Substitutions in an antibody Fv against a halobacterial PRC-barrel protein

The starting design is an antibody Fv modelled against a PRC-barrel domain containing protein from Halobacteria, possibly just one domain of the full protein. All structures and binding changes here are computed predictions, not lab measurements.

Target sequence: MPRDFMAEDRGKDVLTADGNMVGTIEDIKGSNAHVKPESSLNQSIRSKLGWTSDSEDVYELNHSEVSQISDDEVHIKRNP

Starting design: VH: EVTLKESGPALVKPTQTLTLTCTFSGFSLTEDFVYAGWIRQPPGKALEWLANIYLENTKRYNPSLKNRLTISKDTSKNQVVLTMTNMDPVDTATYYCARIYDGRMDVWGQGTMVTVSS VL: DIQMTQSPSSLSASVGDRVTITCLASEDIYRQLAWYQQKPGKAPKLLIYAAKNLQSGVPSRFSGSGSGTDYTLTISSLQPEDFATYYCQQKYGGIRTFGGGTKVEIK

Modelled complex:
């Protein structure tokens, strides 16, 4: 089980299980992180992650979706 | 043992397109937590990051050079390719590729010197 | 774009000295910072990642510290083999920027 999010996780890259870089941790709020999607992110990947609103700057990442939090990166369970 | 080898032309004329290939040995670009990047260093000057390539379609480029750079990979050949358009003498540098493991540039190639001159 | 200001640009020190090298980021980079050592004619070698973590195989006399915008590499007791140029690299937001480098000469 990965540890809970901590304030020190801000700034980490978010990668999918197959290694796509999809965003950056912008903030930690309770058990969730707020992720800023990479602006050039493929629309197919955005759709699979549910990050499809053009007007939203950040999206929630629930801790249950996390497979690993390393010193440099957050890895999520999803494979878009 | 993991090694990386840069290959490409040693001399390029101004305005030409540079194509460099990085070949990984002893490790596969399909392994978990692994991706690749390119860095350059003009003679006597600082390192400059150029680009990263993740799995298929996610890429990051140095913003000051993004209009001139394309990075791609061929996992079946265990290769990463960098293309840089409209070369200029100021682009003369040693070009390195690097393995990025879990966010760390932990293995670098030896570098290849590219000179841009008439 | 995040600018990295590395200082000093060069220094001379004796074997056994404590050496401190500083990098300042133009904005908070949330400890997304690495330190590299480069010897003449060689590729860089990773020393420190995530601001403070020692890469495997790197001597314990190297340490990193800092947060926010201010980061430091320390060599606690300089050895002859530490003659090299040192670079910081930030990676916040997936964009990587190196500092200008610090050349360490042993005298």
């Amino acid at each position: 089980m990965p540890r809970d999010f901590m304030a020190e996780d801000r700034g980490k890259d978010v990668l999918t299980a197959d290694g796509n870089m999809v965003g950056t941790i912008e903030d930690i709020k309770g058990s969730n992180a707020h992720v800023k999607p990479e602006s050039s992110l493929n629309q197919s990947i955005r759709s699979k992650l549910g990050w499809t609103s053009d007007s939203e700057d950040v999206y929630e990442l629930n801790h249950s979706e996390v497979s690993q939090i390393s010193d440099d990166e957050v890895h999520i369970k999803r494979n878009p | 043992e993991v090694t990386l080898k840069e290959s490409g032309p040693a001399l390029v004329k101004p305005t030409q397109t540079l194509t460099l290939t990085c070949t990984f040995s002893g490790f596969s670009l399909t392994e978990d937590f692994v991706y690749a990047g390119w860095i350059r260093q003009p003679p006597g000057k600082a390192l400059e990051w150029l680009a990263n390539i993740y799995l298929e379609n996610t890429k990051r480029y140095n913003p000051s050079l993004k209009n001139r750079l394309t990075i791609s990979k061929d996992t079946s050949k265990n290769q990463v390719v960098l293309t840089m358009t409209n070369m200029d003498p100021v682009d003369t540098a040693t070009y390195y590729c690097a393995r990025i493991y879990d966010g760390r540039m932990d293995v670098w190639g030896q570098g290849t010197m590219v000179t841009v001159s008439s | 774009d995040i600018q990295m200001t590395q200082s000093p640009s060069s220094l001379s020190a004796s074997v056994g000295d404590r050496v401190t090298i500083t990098c300042l980021a133009s904005e908070d980079i949330y400890r997304q910072l690495a330190w590299y050592q480069q010897k003449p004619g060689k590729a860089p070698k990773l020393l420190i990642y995530a601001a403070k973590n020692l890469q495997s195989g790197v001597p314990s006399r190297f340490s990193g510290s800092g947060s926010g915008t201010d980061y430091t590499l320390t060599i606690s007791s300089l050895q002859p083999e530490d003659f090299a140029t040192y670079y910081c690299q930030q990676k916040y937001g997936g964009i990587r920027t190196f500092g200008g480098g610090t050349k360490v000469e042993i005298k």

Numbering runs sequentially along each chain, and residues marked heavy or light belong to the binder.

Heavy CDR-H2 lies along the target loop from Asp18 to Met21, using Tyr54, Leu55, Thr58 and Arg60, the last of which also forms a salt bridge with target Glu38. Heavy Phe33 rests on target His75, heavy Asp102 hydrogen bonds to target Ser70 and His75, and both heavy Tyr35 and the backbone of heavy Gly103 hydrogen bond to target Glu73. Light Tyr30, Gln32 and Tyr92 cover target Arg10 to Lys12. Light Tyr49, Ala50 and Asn53 gather around target Asp71, while light Lys91 pairs with target Asp72.

Each candidate is made from the working design, meaning the best so far, and compared with it.

1. The light p.Gly94Tyr variant is predicted to bind far less strongly. This CDR-L3 glycine only grazes target Asp13, and with tyrosine the complex cannot be placed reliably. There may be no room for a ring, or the loop may need the backbone freedom of glycine. Gly94 stays.

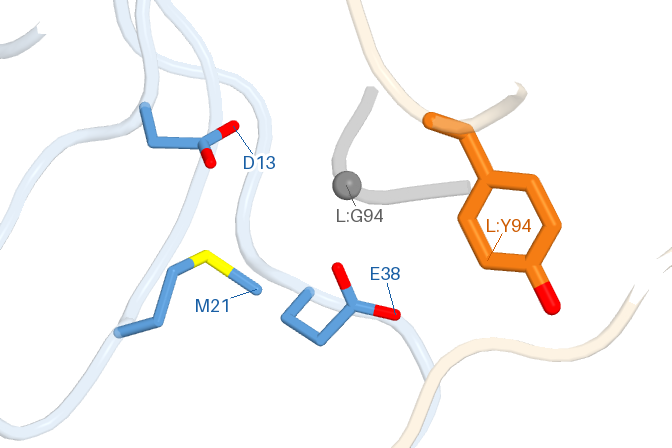
Light p.Gly94Tyr with target Asp13, Met21 and Glu38, showing the old residue in gray, the new one in orange and the target's residues in blue. Here and below, any dashes link polar atoms that lie close in one sampled model; some don't hold up in repeat predictions, and the text doesn't count them.

2. Flag on light p.Tyr30Lys: a large predicted affinity loss. In CDR-L1, the tyrosine lies against target Arg10, whereas the lysine variant has no dependable binding geometry. An aromatic ring suits the flat end of an arginine, and lysine plausibly trades that fit for repulsion between positive charges.

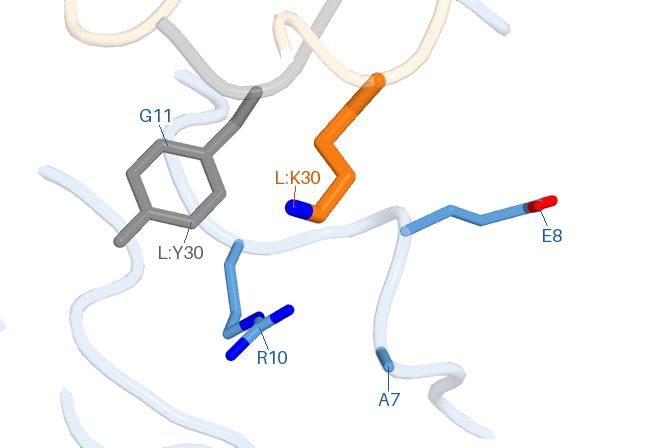
Light p.Tyr30Lys with target Ala7, Glu8, Arg10 and Gly11.

3. As a result of light p.Tyr30Asp, predicted affinity falls sharply. Aspartate could in principle pair with target Arg10, but no convincing complex emerges. Since both charges fail here, the likely requirement is the ring's packing surface, and Tyr30 is kept.

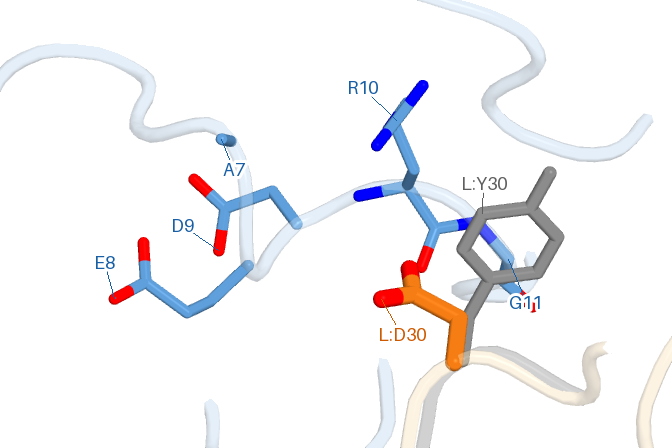
Light p.Tyr30Asp laid onto the earlier design's pose, with target Ala7, Glu8, Asp9, Arg10 and Gly11.

4. In the modelled complex, the light p.Ala50Arg variant binds far less favorably than the working design. The CDR-L2 alanine fits against target Asp71. Arginine looks like a natural partner for that acidic loop, yet the variant's placement is uncertain. Its bulk probably outweighs any charge benefit, and alanine remains.

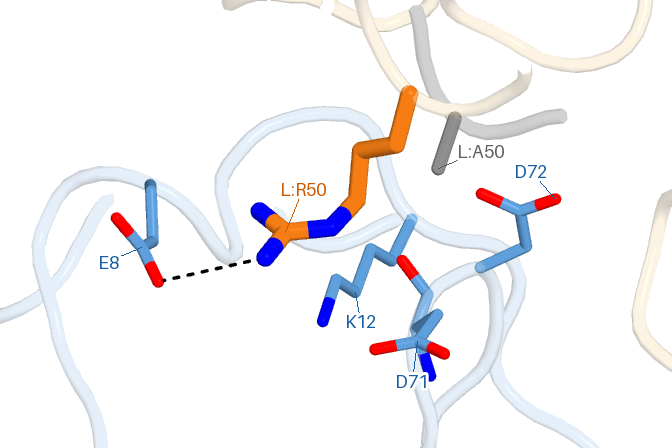
Light p.Ala50Arg with target Glu8, Lys12, Asp71 and Asp72.

5. Flagging heavy p.Phe33Val: predicted to be indistinguishable from the working design. Valine in CDR-H1 meets target His75 as phenylalanine does, although light Gln32 loses its contact with target Gly11. A smaller hydrophobic group seems sufficient here, but with no gain, Phe33 stays.

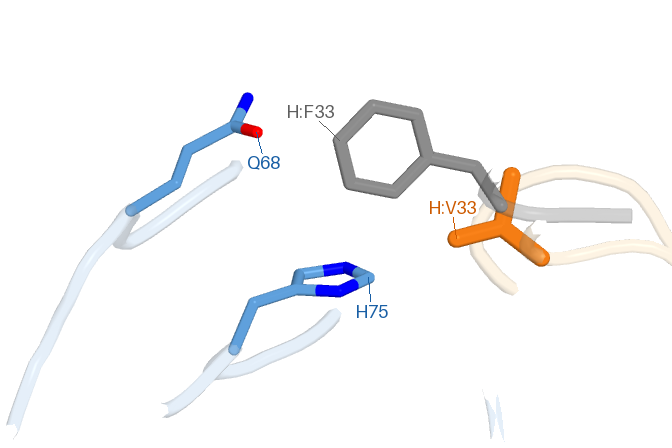
Heavy p.Phe33Val with target Gln68 and His75.

6. The heavy p.Arg60Ile variant is predicted to bind more strongly. Isoleucine gives up the CDR-H2 salt bridge to target Glu38 while still packing against Met21 and Glu38. Elsewhere, heavy Glu56 meets target Asp18, the heavy Thr58 backbone hydrogen bonds to target Asn20, and light Lys91 gains a salt bridge to target Asp13. Salt bridges often barely repay the cost of shedding water, so a compact nonpolar group may serve better beside methionine, though the other new contacts could also contribute. This becomes the working design.

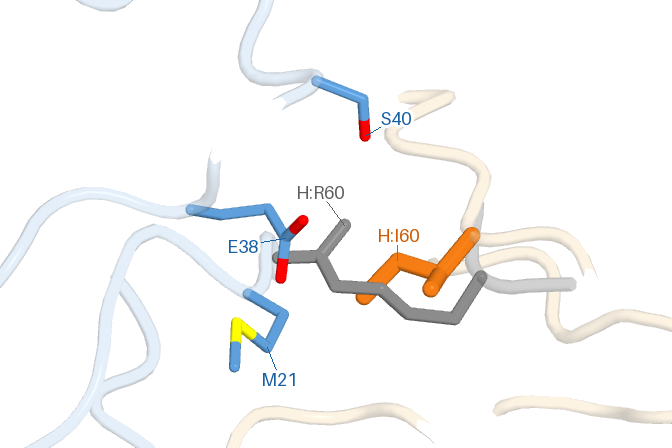
Heavy p.Arg60Ile with target Met21, Glu38 and Ser40.

7. Flag on light p.Tyr92Leu: a predicted affinity gain. In the working design, this CDR-L3 tyrosine touches target Gly11 and Thr24. Leucine keeps only Gly11, and the backbone hydrogen bond from heavy Thr58 to target Asn20 disappears. The contacts do not explain the improvement, though the smaller side chain may sit more easily against the strand. Leu92 is carried forward.

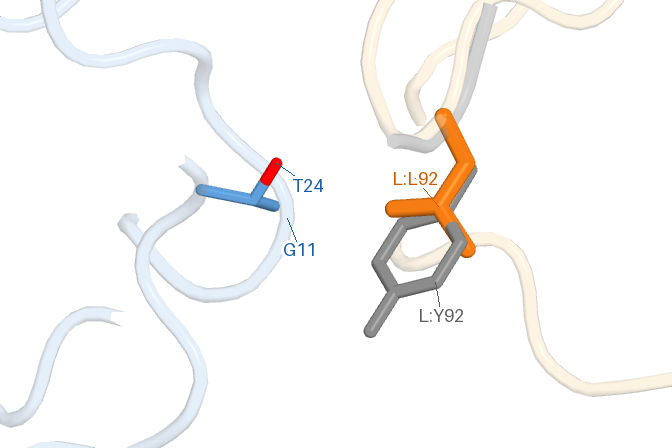
Light p.Tyr92Leu with target Gly11 and Thr24.

8. As a result of heavy p.Tyr54Asn, affinity is expected to drop steeply. The CDR-H2 tyrosine now covers target Leu15 and Met21, and the asparagine variant finds no trustworthy arrangement on the target. A short polar amide is presumably a poor cover for these hydrophobic side chains. Tyr54 is retained.

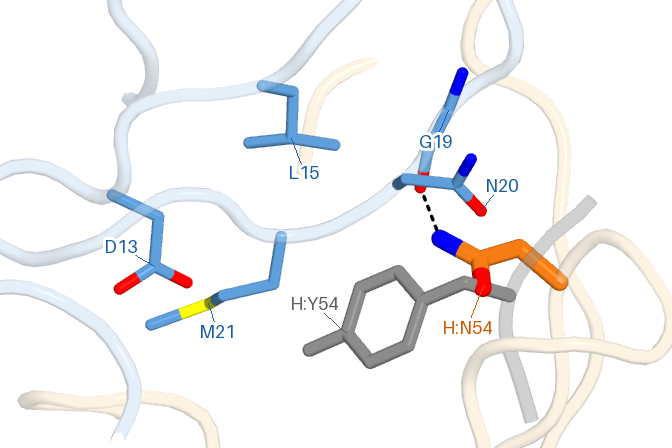
Heavy p.Tyr54Asn with target Asp13, Leu15, Gly19, Asn20 and Met21.

9. In complex with the target, the light p.Ala50Gly variant is computed to bind less favorably than the working design. Removing the methyl group removes the packing on target Asp71 and leaves only a glancing contact with Asp72. New packing between heavy Tyr35 and target Glu73 does not make up for it. Together with the arginine result, this suggests a small space that alanine fills well, and Ala50 stays.

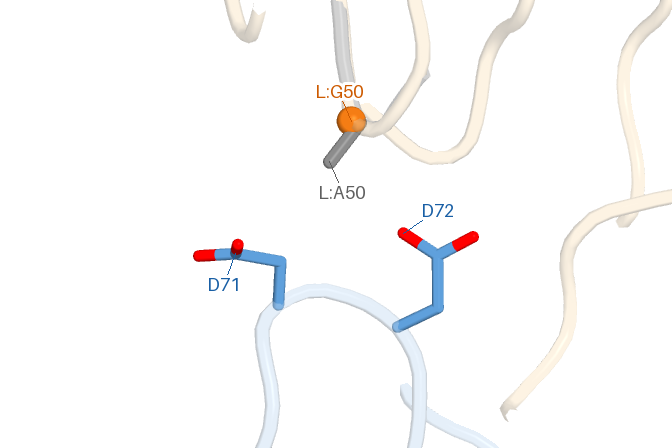
Light p.Ala50Gly with target Asp71 and Asp72.

10. Flagging heavy p.Asp102Asn: predicted to be much looser than the working design. This CDR-H3 aspartate sits near target Glu73, so removing its charge might be expected to help. However, asparagine loses the hydrogen bonds to target Ser70 and His75 and merely brushes Asp72, Glu73 and His75. Light Lys91 gains a salt bridge to target Asp72, while heavy Tyr54 leaves target Leu15. The carboxylate, with both oxygens able to accept hydrogen bonds, appears to be worth the nearby repulsion and is kept.

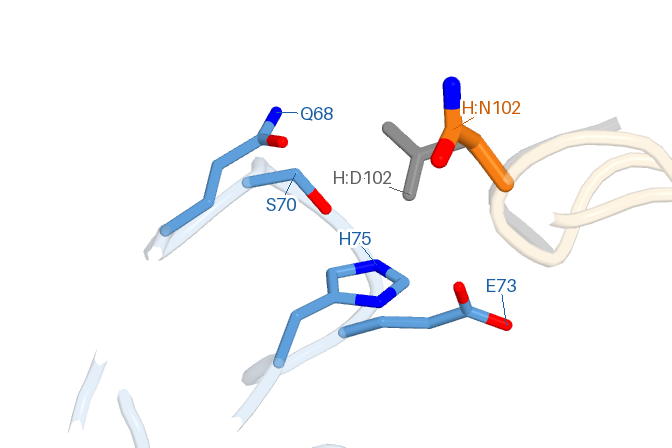
Heavy p.Asp102Asn with target Gln68, Ser70, Glu73 and His75.

11. The heavy p.Tyr54Trp variant is expected to bind about as strongly. Tryptophan holds on to target Met21 but not Leu15. Set beside the asparagine candidate, this suggests that a broad aromatic face on Met21 is what matters most. The working design keeps tyrosine.

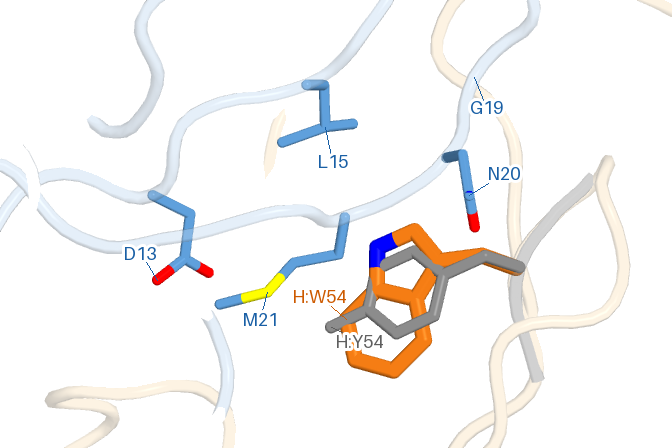
Heavy p.Tyr54Trp with target Asp13, Leu15, Gly19, Asn20 and Met21.

12. Flag on heavy p.Asp102Ser: a large computed affinity loss. The hydrogen bonds to target Ser70 and His75 give way to faint contacts with Ser70, Asp72 and Glu73. Heavy Tyr35 and Thr58 pick up packing on target Leu15 and Met21 respectively, and heavy Glu56 comes away from target Asp18. Serine is probably too short to bridge both of aspartate's partners, and it is not adopted.

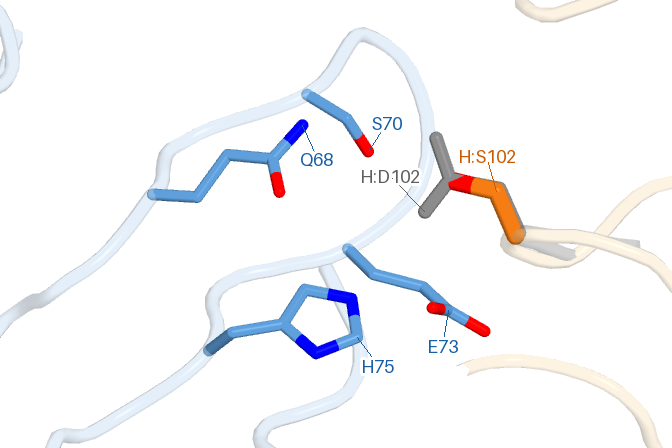
Heavy p.Asp102Ser with target Gln68, Ser70, Glu73 and His75.

13. As a result of light p.Lys91Asp, modelled affinity decreases greatly. The CDR-L3 lysine forms a salt bridge with target Asp13 and lies against Asp72. The variant cannot be positioned with confidence, but putting a carboxylate between those acidic residues would likely turn attraction into repulsion. Lys91 stays.

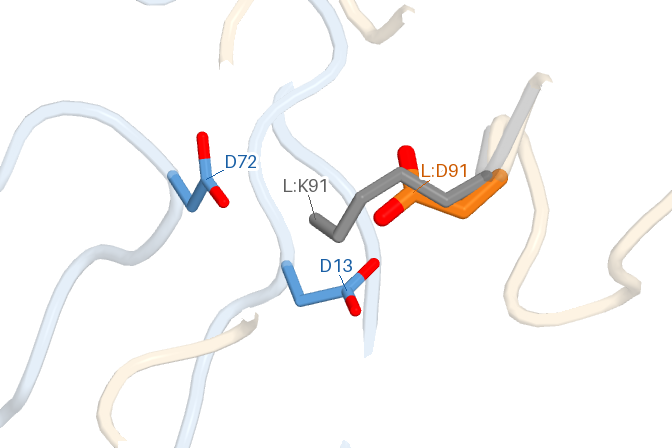
Light p.Lys91Asp laid onto the earlier design's pose, with target Asp13 and Asp72.

14. In complex with the target, the heavy p.Leu55Thr variant is predicted to bind more favorably than the working design. The CDR-H2 leucine touches only target Gly19, whereas threonine packs against Gly19 and Asn20 and hydrogen bonds to Asn20. Heavy Thr58 also gains a hydrogen bond to the backbone of target Met21. Heavy Glu56 no longer crowds the like-charged target Asp18, and heavy Tyr54 loses target Leu15. A small hydroxyl side chain seems to suit this polar loop, and reduced repulsion may help too. Thr55 joins the working design.

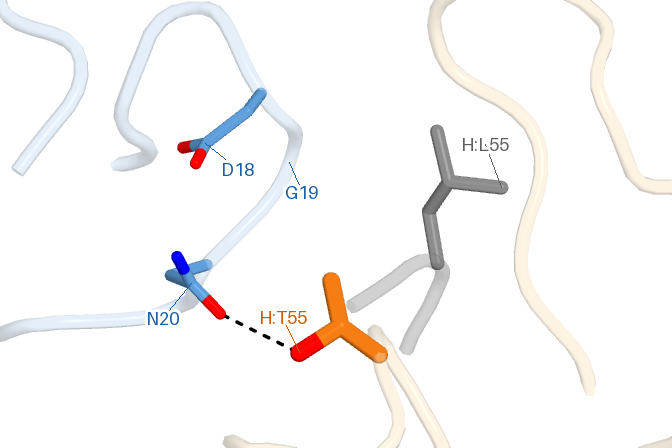
Heavy p.Leu55Thr with target Asp18, Gly19 and Asn20.

15. Flagging heavy p.Phe33Tyr: expected to be level with the working design. Tyrosine keeps the contact with target His75 and adds packing and a hydrogen bond to Gln68, while heavy Tyr54 regains target Leu15. The extra contacts bring no clear benefit, perhaps because the new hydrogen bond only replaces one with water. Phe33 remains.

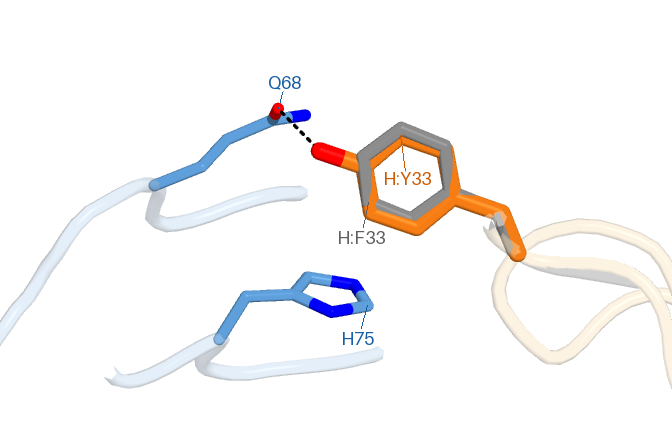
Heavy p.Phe33Tyr with target Gln68 and His75.

16. The heavy p.Asp102Ser variant, now made with heavy Thr55 present, is predicted to bind less strongly. This time serine keeps the hydrogen bond to target Ser70, though not the one to His75. Heavy Phe33 gains contact with target Gln68, and light Lys91 hydrogen bonds to the backbone of target Asp72. These contacts may explain why the penalty is milder than before, but aspartate stays.

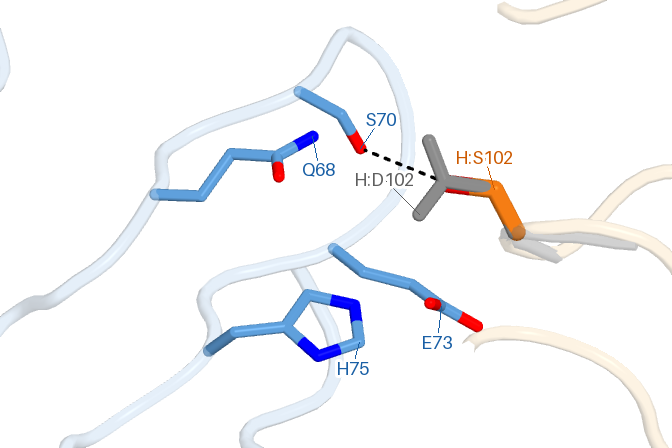
Heavy p.Asp102Ser with target Gln68, Ser70, Glu73 and His75.

The best design overall is candidate 14, which carries heavy p.Leu55Thr/p.Arg60Ile and light p.Tyr92Leu. It is predicted to bind far better than the starting design, and its interface is modelled with confidence.

Final design: VH: EVTLKESGPALVKPTQTLTLTCTFSGFSLTEDFVYAGWIRQPPGKALEWLANIYTENTKIYNPSLKNRLTISKDTSKNQVVLTMTNMDPVDTATYYCARIYDGRMDVWGQGTMVTVSS VL: DIQMTQSPSSLSASVGDRVTITCLASEDIYRQLAWYQQKPGKAPKLLIYAAKNLQSGVPSRFSGSGSGTDYTLTISSLQPEDFATYYCQQKLGGIRTFGGGTKVEIK

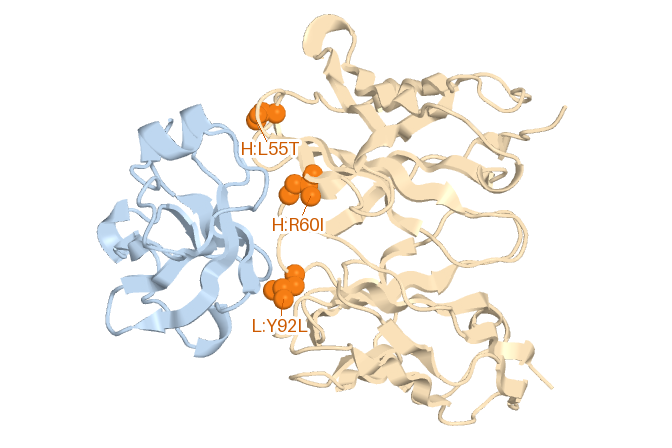
The whole final complex, with the target in pale blue, the binder in pale orange and the side chains that differ from the start as orange spheres.

So what does this target want from a binder? Along its Asp18 to Met21 loop, the predictions favor an aromatic ring at heavy 54, a small hydrogen bonding threonine at heavy 55, and isoleucine over arginine at heavy 60. At target Ser70 and His75, they favor aspartate at heavy 102 despite the neighboring target Glu73. Heavy 33 is tolerant, with phenylalanine, valine and tyrosine faring alike. Heavy Tyr35, Thr58 and Gly103 supply further hydrogen bonds, but no candidate tests them.

On the light chain, the predictions favor tyrosine at 30 against target Arg10, alanine at 50 against Asp71, lysine at 91 between Asp13 and Asp72, leucine over tyrosine at 92, and glycine over tyrosine at 94. They argue against exchanging the rings at light 30 and heavy 54 for charged or small polar groups, putting arginine or glycine at light 50, reversing the charge at light 91, or neutralizing heavy 102.